# Minibinder variants against a CBS domain-containing protein from Actinomycetes

Target, CBS domain-containing protein (possibly one domain of it): MPLLSARRLARRATLVTPDTPLAEAVRRAHTDHAGALVVVDHDGAPRGLVSEKAVTQTPEHRRPWVTVGDLTRGLEPDLTLPADLRGEALIEALRRAPAPEYLLLEPDGRVYGVLTVSDVDRTFTGI

Starting design, a minibinder: SEEELDEEEVEEYLEELAEEAEEYGYFEDGFPYLYLYLLVVERYGLSSELYDVFRRFVRRRRRQ

The predicted pose of the binder on its target:
Amino acid sequence: MPLLSARRLARRATLVTPDTPLAEAVRRAHTDHAGALVVVDHDGAPRGLVSEKAVTQTPEHRRPWVTVGDLTRGLEPDLTLPADLRGEALIEALRRAPAPEYLLLEPDGRVYGVLTVSDVDRTFTGI
Amino acid sequence: SEEELDEEEVEEYLEELAEEAEEYGYFEDGFPYLYLYLLVVERYGLSSELYDVFRRFVRRRRRQ
């Protein structure tokens, strides 16, 4: 079995508030070289994830008029994982709460990044 | 020694799971085999033998 590390597999995330227009959020993600958008409140507390599918399904001409809050999947307890998960512990966590994406948190609760099943799958299956 | 995994049974189960996932229409951009692995781990438990059977299954399906 390959050595899996949530930290190594994670995508960097751009942190945005719910009021942020989608067009601005996407531009900031490109500037940050980030592969994910995480919605936080003004204190930095995580509120949700903006799925790649939701962004793709929003036509570019509408993106200035749609907020990230409109597209946010709320945080269920199952959608957050410790960023320190590795190996079998990571597999068990994914098995226990299956989801297409997870928010990775540092021990102090700060956002580390986003883990996607597609990225884990690509590494796990040897492609 | 240790209990041997029934590799043929695992492969048949993986085929059934894969067919169901395709019929349901999940993941049109790709097929996340990781979900199938999680299901077989639940049923058979983690082991290097299970991973080897799974890896062989994935290679075979990707050739198609």
């Amino acid at each position: 079995m390959p050595l899996l590390s949530a930290r190594r597999l994670a995508r960097r995330a751009t942190l945005v508030t719910p009021d942020t227009p989608l067009a601005e959020a996407v531009r900031r993600a490109h500037t940050d070289h980030a592969g994910a958008l995480v919605v936080v409140d003004h204190d930095g507390a995580p509120r949700g994830l903006v799925s790649e599918k939701a962004v793709t399904q929003t036509p570019e001409h509408r993106r200035p008029w749609v907020t990230v809050g409109d597209l946010t999947r709320g945080l269920e307890p199952d959608l957050t994982l410790p960023a320190d998960l590795r190996g079998e512990a990571l597999i068990e966590a994914l098995r226990r709460a299956p989801a297409p994406e997870y928010l990775l948190l540092e021990p102090d609760g700060r956002v580390y990044g986003v883990l996607t099943v597609s990225d884990v799958d690509r590494t796990f299956t040897g492609i | 020694s240790e209990e041997e995994l029934d590799e043929e049974e695992v492969e048949e189960y993986l085929e059934e799971l894969a067919e169901e996932a395709e019929e349901y229409g999940y993941f049109e951009d790709g097929f996340p085999y990781l979900y199938l692995y999680l299901l077989v781990v639940e049923r058979y438990g983690l082991s290097s033998e299970l991973y080897d059977v799974f890896r062989r299954f994935v290679r075979r399906r990707r050739r198609q």

Every structure and every effect on binding given here is computed by a structure prediction model, a reasonable guess at best and not a measurement.

## Helix 2 and the loop after it

The first mutant, Tyr37→Ser/Leu46→His, changes one residue in binder helix 2 and one in the loop that follows. It comes out behind its parent, the starting design, in the prediction. In the parent, Tyr37 packs on target Met1, Ile91 and Phe124, and Leu46 packs on target Glu88. The model finds no settled placement for the mutant, so its contacts cannot be read. Serine is small and histidine more polar than leucine, so lost nonpolar surface is a likely reason. The parent stays.

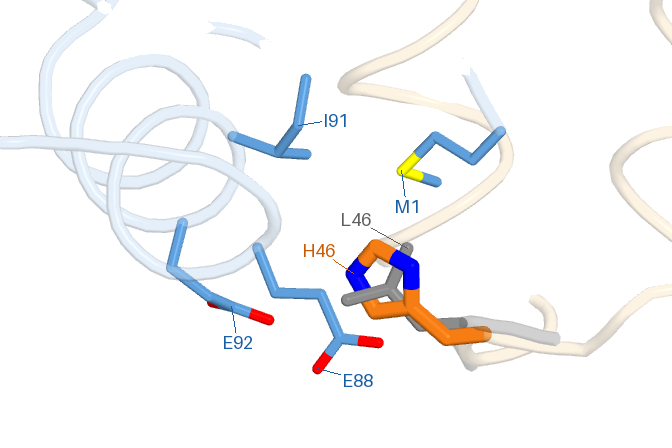
Leu46→His laid onto the parent's pose, with the old side chain in gray, the new one in orange and target Met1, Glu88, Ile91 and Glu92 in blue. These views use one predicted model apiece and draw its polar contacts as dashes; the text counts only contacts that most of the models share.

Tyr35→Gln/Leu38→Asn changes two more helix 2 positions, and this mutant is predicted to bind more weakly. Tyr35 of the parent packs on target Val117, and its side chain hydrogen-bonds to the backbone of target Ala99. Leu38 packs on target Leu94 and Arg95. Again the mutant has no reliable pose. Both new side chains are polar amides, which probably suit the nonpolar part of this surface poorly. The starting design remains the parent.

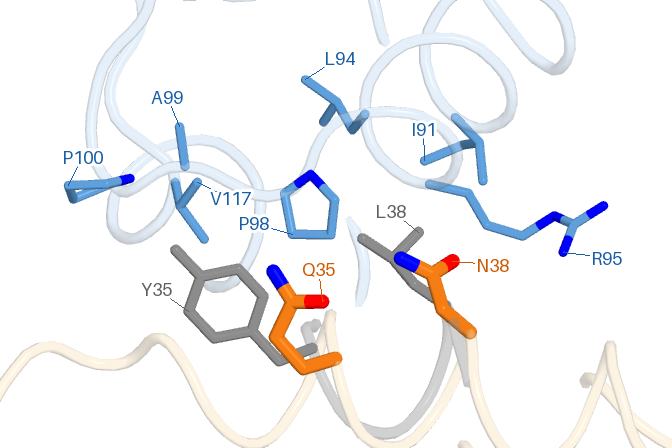
Tyr35→Gln and Leu38→Asn near target Leu94, Arg95, Ala99 and Val117.

## Around Phe124 and Thr125

Leu34→Phe/Phe54→Tyr pairs a helix 2 change with one in helix 3. The mutant comes out ahead in the prediction, and both changes are carried forward. Leu34 packs on target Val120, Asp121 and Phe124; Phe34 keeps these contacts, adds Leu94 and Val117, and retains the backbone hydrogen bond to Asp121. Tyr54 packs on Phe124 and Thr125 as Phe54 did, and adds a hydrogen bond to Thr125. Elsewhere, binder Arg55 gains a hydrogen bond to the backbone of Thr125, while Arg62 loses one to Thr125. The larger ring at 34 and the new hydroxyl at 54 may both help, but they are not tested apart.

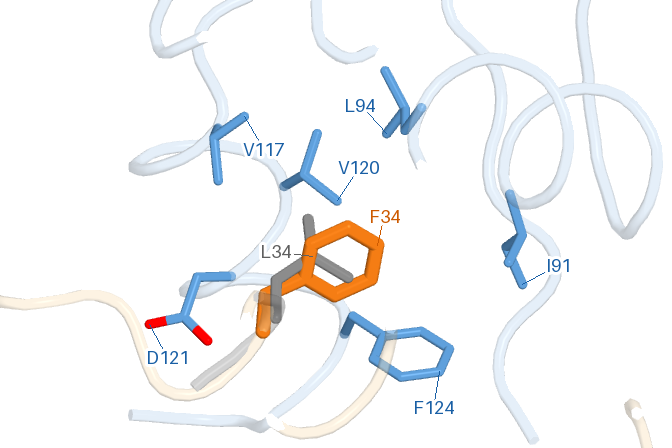
Leu34→Phe near target Leu94, Val117, Val120, Asp121 and Phe124.

Phe34→Leu/Leu38→Ile restores the original residue at 34 and reshapes the side chain at 38. The modelled interaction gets much weaker. In the parent, Phe34 spans target Leu94, Val117, Val120, Asp121 and Phe124, while Leu38 packs on Leu94 and Arg95. No confident arrangement emerges for the mutant. Leucine fills less space than phenylalanine, a plausible part of the loss. Yet the starting design also has Leu34 and does have a defined interface, so Ile38 may matter too. The parent is kept.

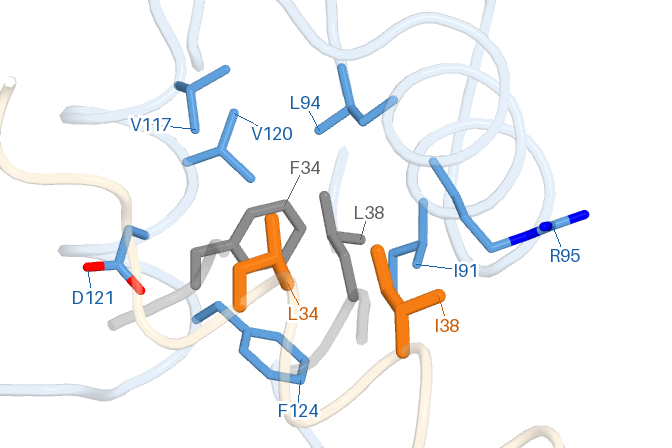
Phe34→Leu and Leu38→Ile near target Leu94, Arg95, Val117 and Phe124.

## The Met1, Glu88 and Ile91 side

Tyr37→Ile/Leu46→Arg returns to the two positions of the first mutant. It is expected to be a far weaker binder. Tyr37 packs on target Ile91 and Phe124 in this parent, and Leu46 on Glu88 and Ile91. An arginine might be expected to pair with Glu88, but the model offers no dependable pose in which to see it. Losing the aromatic ring at 37 and placing a charge near Ile91 could each contribute. Neither change is carried forward.

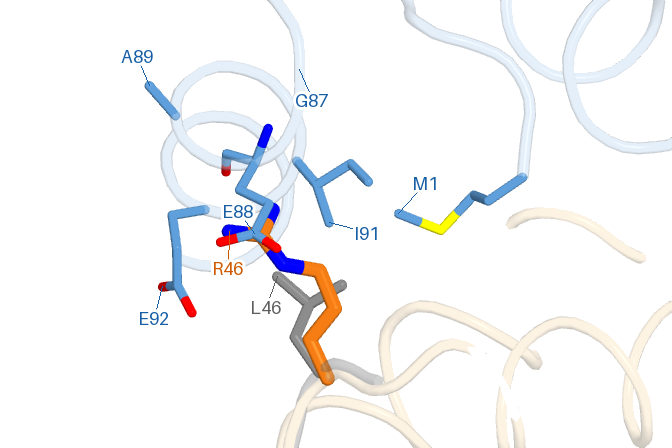
Leu46→Arg laid onto the parent's pose, near target Met1, Glu88 and Ile91.

Phe31→Ala/Tyr37→Phe changes the loop before helix 2 and, once more, position 37. This mutant is predicted to bind more tightly and becomes the parent. Phe31 has no steady contact with the target, and neither does Ala31. Phe37 packs on target Ile91 and Phe124 just as Tyr37 did. The listed contacts therefore do not explain the gain. Dropping a hydroxyl beside nonpolar residues may help, but the two changes are not separated.

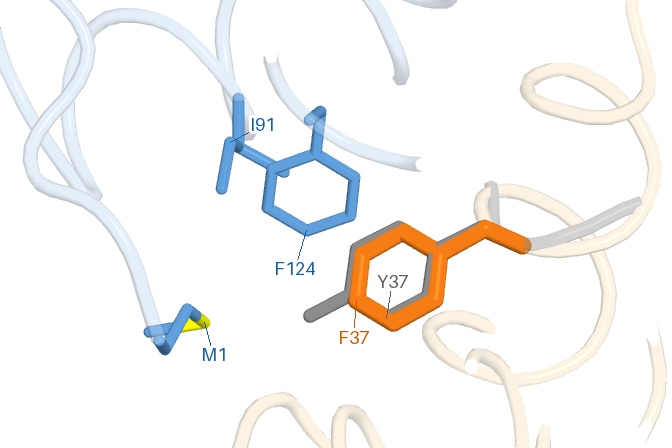
Tyr37→Phe near target Met1, Ile91 and Phe124.

## Asp121 and the loops flanking helix 2

Tyr33→Arg/Leu46→Phe acts at the start of helix 2 and in the loop after it. The mutant falls far behind in the prediction. Tyr33 holds target Asp121 through a backbone hydrogen bond; Arg33 makes a salt bridge with it instead. Phe46 keeps the packing of Leu46 on target Met1, Glu88 and Ile91. Around Asp121, however, Pro32 loses its packing and Phe34 its backbone hydrogen bond, while the hydrogen bond of Tyr54 shifts from Thr125 to Asp121. The new charge pair may not repay those losses. The parent stands.

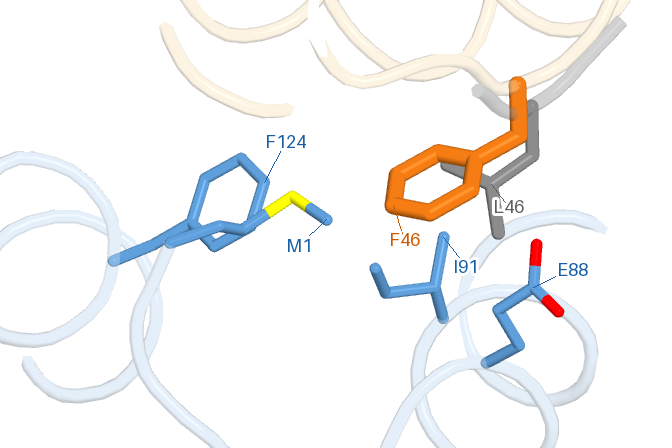
Leu46→Phe near target Met1, Glu88, Ile91 and Phe124.

Gly30→Pro/Leu46→Phe keeps the same change at 46 but pairs it with one in the loop before helix 2. The mutant is expected to be a much weaker binder. Gly30 has no steady contact, and Pro30 only brushes target Asp121. Phe46 again packs on Met1, Glu88 and Ile91. What disappears is the packing of Pro32 on Asp121 and the backbone hydrogen bond from Tyr33. Proline is far more rigid than glycine, which may disturb this loop, though Phe46 is not cleared either. The parent is unchanged.

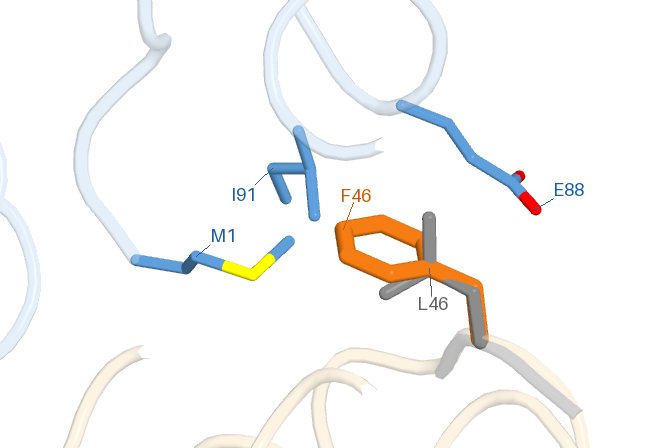
Leu46→Phe near target Met1, Glu88 and Ile91, with the old binder laid onto the new pose.

## Around Arg95

Leu38→Asn/Glu42→His places two changes in helix 2. The modelled interaction weakens greatly. In the parent, Leu38 packs on target Arg95, and Glu42 forms a salt bridge with the same residue. The mutant has no trustworthy pose. Histidine lacks the negative charge that pairs with arginine, so a lost salt bridge is a reasonable inference, with the more polar Asn38 perhaps adding to it. Both changes are dropped.

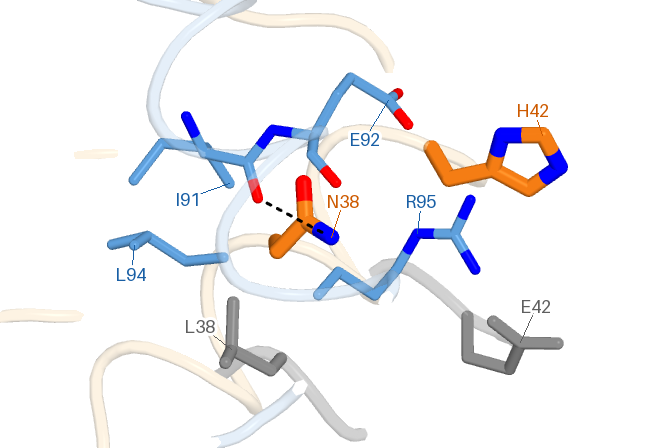
Leu38→Asn and Glu42→His near target Ile91, Leu94 and Arg95.

## Asp121 and the Met1 backbone

Tyr33→Arg/Ser48→Glu combines arginine at the start of helix 2 with an acidic residue in helix 3. It comes out behind the parent in the prediction. Yet the new contacts look rich: Arg33 packs on target Asp121 and Thr125, forms a salt bridge with Asp121 and hydrogen-bonds to the backbone of Gly126. Glu48 packs on target Met1 and hydrogen-bonds to its backbone, where Ser48 has only a marginal contact. The backbone hydrogen bond of Tyr33 to Asp121 is gone, but the contacts as a whole do not explain the result. The parent is retained.

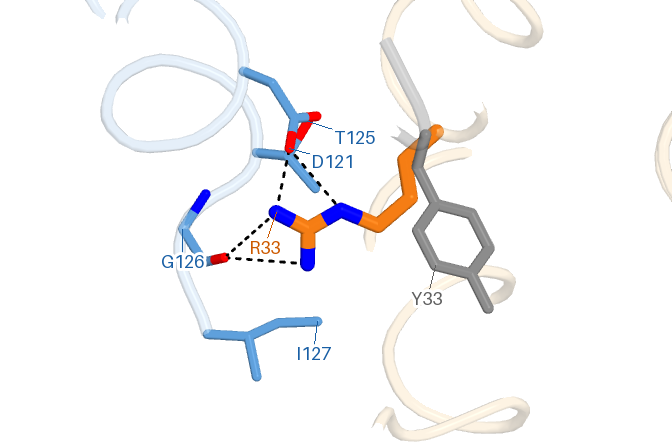
Tyr33→Arg near target Asp121, Thr125, Gly126 and Ile127.

## Phe124 from helices 2 and 3

Phe34→His/Tyr51→Met changes one residue in each helix. The mutant is predicted to bind far more weakly. Phe34 covers target Leu94, Val117, Val120, Asp121 and Phe124. Tyr51 packs on Met1, Pro2 and Phe124, and its side chain hydrogen-bonds to the backbone of Phe124. The model cannot place the mutant with confidence. Histidine is more polar than phenylalanine, and methionine lacks tyrosine's hydroxyl, so either change could hurt. The parent holds.

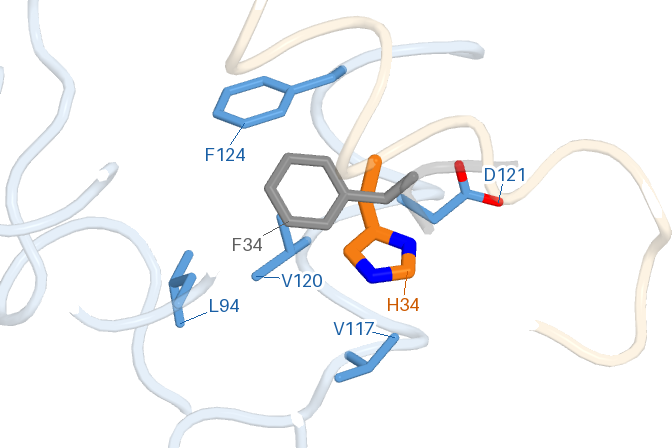
Phe34→His near target Leu94, Val117, Val120, Asp121 and Phe124.

Leu46→Ile/Tyr51→Gln tests another residue at 51 alongside a subtle change at 46. This mutant too lands far behind in the prediction. Ile46 keeps the packing on target Met1, Glu88 and Ile91. Gln51 still packs on Met1 and Phe124 but loses Pro2 and the hydrogen bond to the Phe124 backbone. Arg55 now hydrogen-bonds to that backbone, and Tyr54 trades Thr125 for Asp121. The loss of the ring at 51 is the likelier cause, since the contacts at 46 are unchanged, but the pair does not prove it. Neither change is kept.

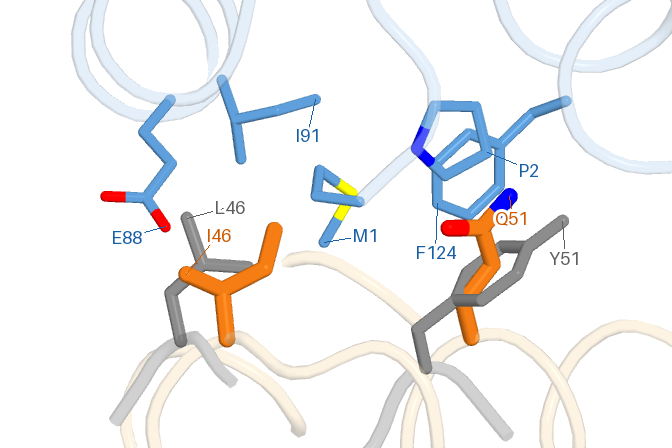
Leu46→Ile and Tyr51→Gln near target Met1, Pro2, Glu88, Ile91 and Phe124.

Phe34→Tyr/Val41→Thr makes two small changes in helix 2, each adding a hydroxyl. The mutant is expected to be a far weaker binder. Phe34 sits among mostly nonpolar target residues, while Val41 makes only slight contact with target Arg95. With no firm pose, the new contacts remain unknown. A polar hydroxyl at 34 may fit those surroundings badly, though Thr41 is not ruled out. The parent carries on.

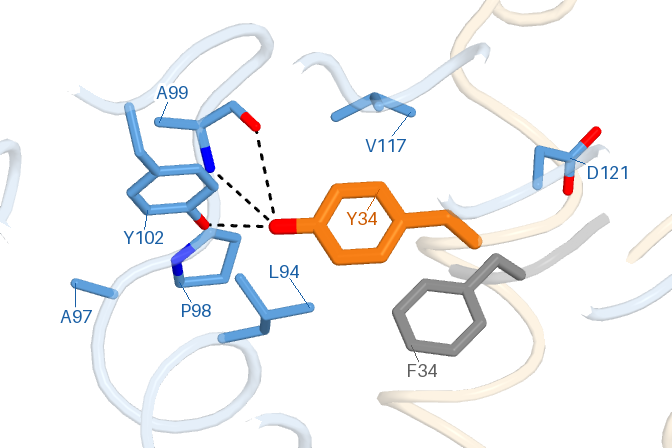
Phe34→Tyr near target Leu94, Val117, Asp121 and Tyr102.

## The loop before helix 2 and the end of helix 3

Pro32→Asp/Arg62→Ala alters both regions, and the modelled interaction gets weaker. Pro32 packs on target Val117 and Asp121, whereas Asp32 makes no steady contact. Arg62 forms a salt bridge with Asp121 and hydrogen-bonds to the Gly126 backbone; Ala62 just grazes Ile127. Binder Arg59 gains contacts with Thr125 and Ile127, but Tyr33 and Phe34 lose their backbone hydrogen bonds to Asp121. Repulsion between Asp32 and Asp121 is a plausible factor, not separated from the loss of Arg62. The parent stays in place.

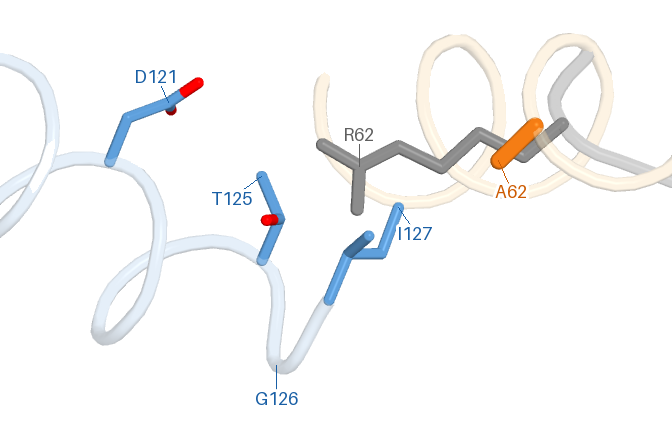
Arg62→Ala near target Asp121, Thr125, Gly126 and Ile127.

Tyr33→Val/Val41→Glu changes the start and the middle of helix 2. The prediction puts this mutant far behind. Glu41 gains a salt bridge with target Arg95, and binder Asp29 gains one with target Lys53. Against this, Val33 merely skims Asp121 without the backbone hydrogen bond, Pro32 no longer packs on Asp121, and the hydrogen bond of Tyr54 moves from Thr125 to Asp121. The added charge pairs apparently do not compensate for the weaker hold near Asp121. Both changes are discarded.

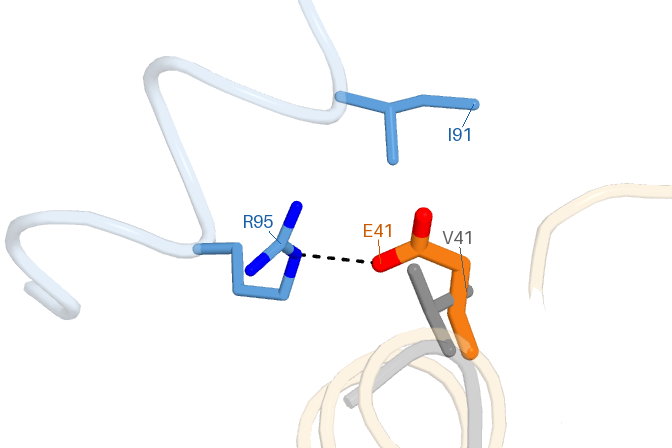
Val41→Glu near target Ile91 and Arg95.

Pro32→His/Ser48→Tyr again pairs the loop with helix 3. The mutant is predicted to be a much weaker binder. His32 has no steady contact in place of Pro32's packing on target Val117 and Asp121, and the backbone hydrogen bond from Tyr33 to Asp121 is lost. Tyr48 does pack on Met1. That gain seems too small to offset the losses around Asp121. The parent remains.

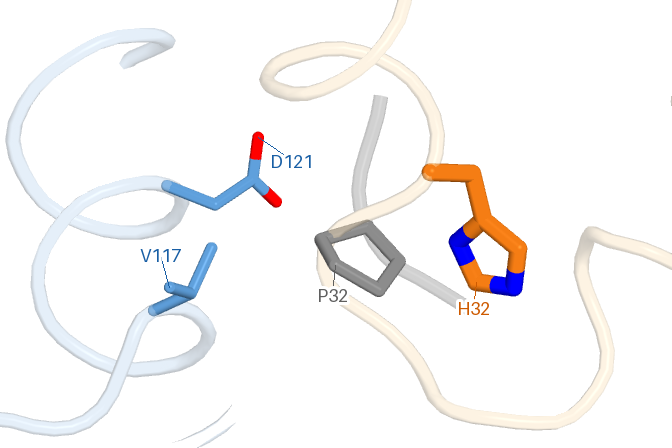
Pro32→His near target Val117 and Asp121.

## Val117 and the Ala99 backbone

Tyr35→Lys/Leu38→Val revisits two helix 2 positions, and it is expected to bind far more weakly. In the parent, Tyr35 packs on target Val117 and hydrogen-bonds to the Ala99 backbone, while Leu38 packs on Arg95. The mutant's pose is uncertain. Lysine brings a charge towards Val117, and valine is shorter than leucine; either may contribute. The parent is kept.

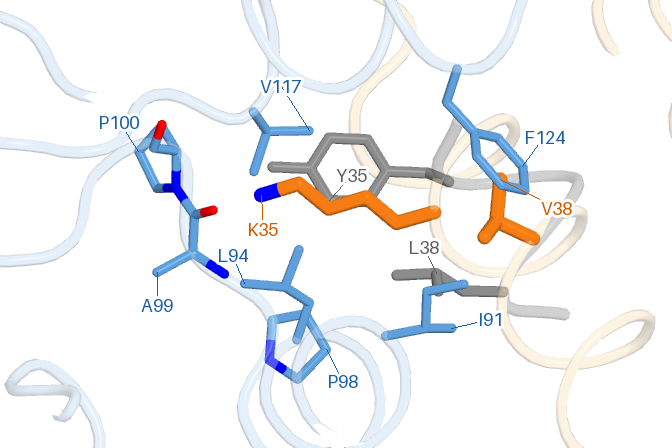
Tyr35→Lys and Leu38→Val laid onto the parent's pose, near target Leu94, Ala99 and Val117.

Tyr35→Pro/Arg62→Ala combines another residue at 35 with a second use of alanine at 62. It is predicted to bind more tightly, and both changes are carried forward. Pro35 keeps the packing on target Val117 but gives up the hydrogen bond to the Ala99 backbone. Ala62 loses the salt bridge with Asp121 and the hydrogen bond to the Gly126 backbone, grazing Ile127 instead. Val58 newly packs on Ile127. With more contacts lost than gained, the interface does not explain the improvement.

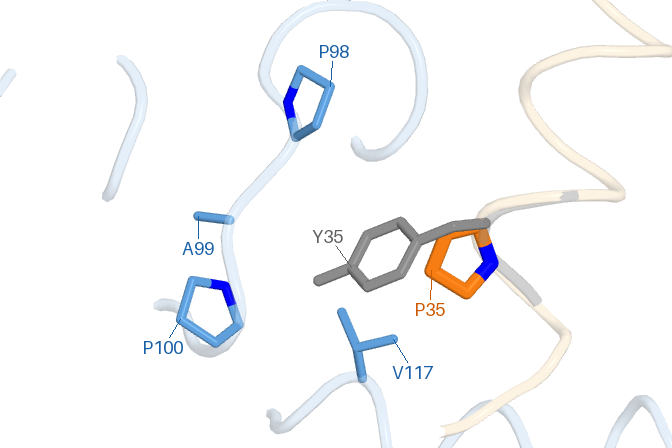
Tyr35→Pro near target Pro98, Ala99, Pro100 and Val117.

## The final design

This last mutant is the best design overall, and it is predicted to bind much more tightly than the starting design. It carries Phe31→Ala, Leu34→Phe, Tyr35→Pro, Tyr37→Phe, Phe54→Tyr and Arg62→Ala.

Final design: SEEELDEEEVEEYLEELAEEAEEYGYFEDGAPYFPLFLLVVERYGLSSELYDVYRRFVRRRARQ

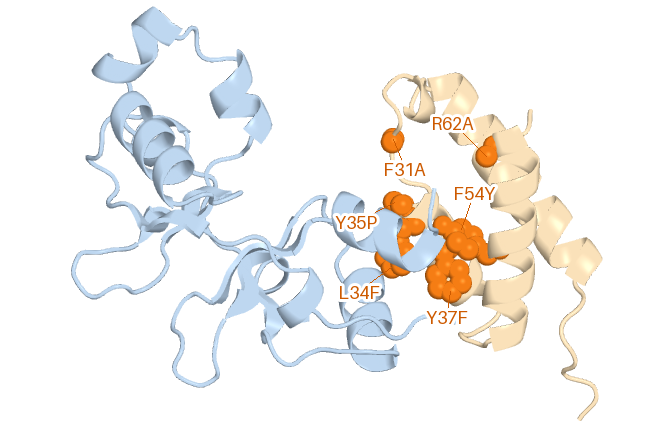
The whole final complex, with the target in pale blue, the binder in pale orange and the side chains that differ from the start as orange spheres.

## What this target wants from a binder

The predictions favor a nonpolar helix 2 face against target Ile91, Leu94, Val117, Val120 and Phe124. Position 34 favors phenylalanine: mutants with leucine, histidine or tyrosine there all fall behind. Position 37 favors an aromatic ring, with phenylalanine in the best design and serine and isoleucine in weaker ones. Leucine is the safest choice at 38 and 46, where every replacement tried belongs to a weaker mutant. All these changes came in pairs, so the share of each is uncertain.

In helix 3, Tyr51 serves Met1, Pro2 and Phe124 with both a ring and a hydrogen bond, and Tyr54 adds a hydrogen bond to Thr125. Glu42 suits the positive charge of Arg95, although a second acid at 41 appears in a weaker mutant.

Near Asp121, the predictions favor keeping Pro32 and the backbone hydrogen bonds of residues 33 and 34. Arginine at 33 pairs with Asp121 yet comes out behind both times. Position 35 accepts proline, while glutamine and lysine appear only in weaker mutants. Arg62 seems dispensable, at least alongside Pro35.

What to avoid is polar or charged side chains against the nonpolar patch, and trading the contacts around Asp121 for a new salt bridge. A longer list of contacts does not by itself predict a stronger binder.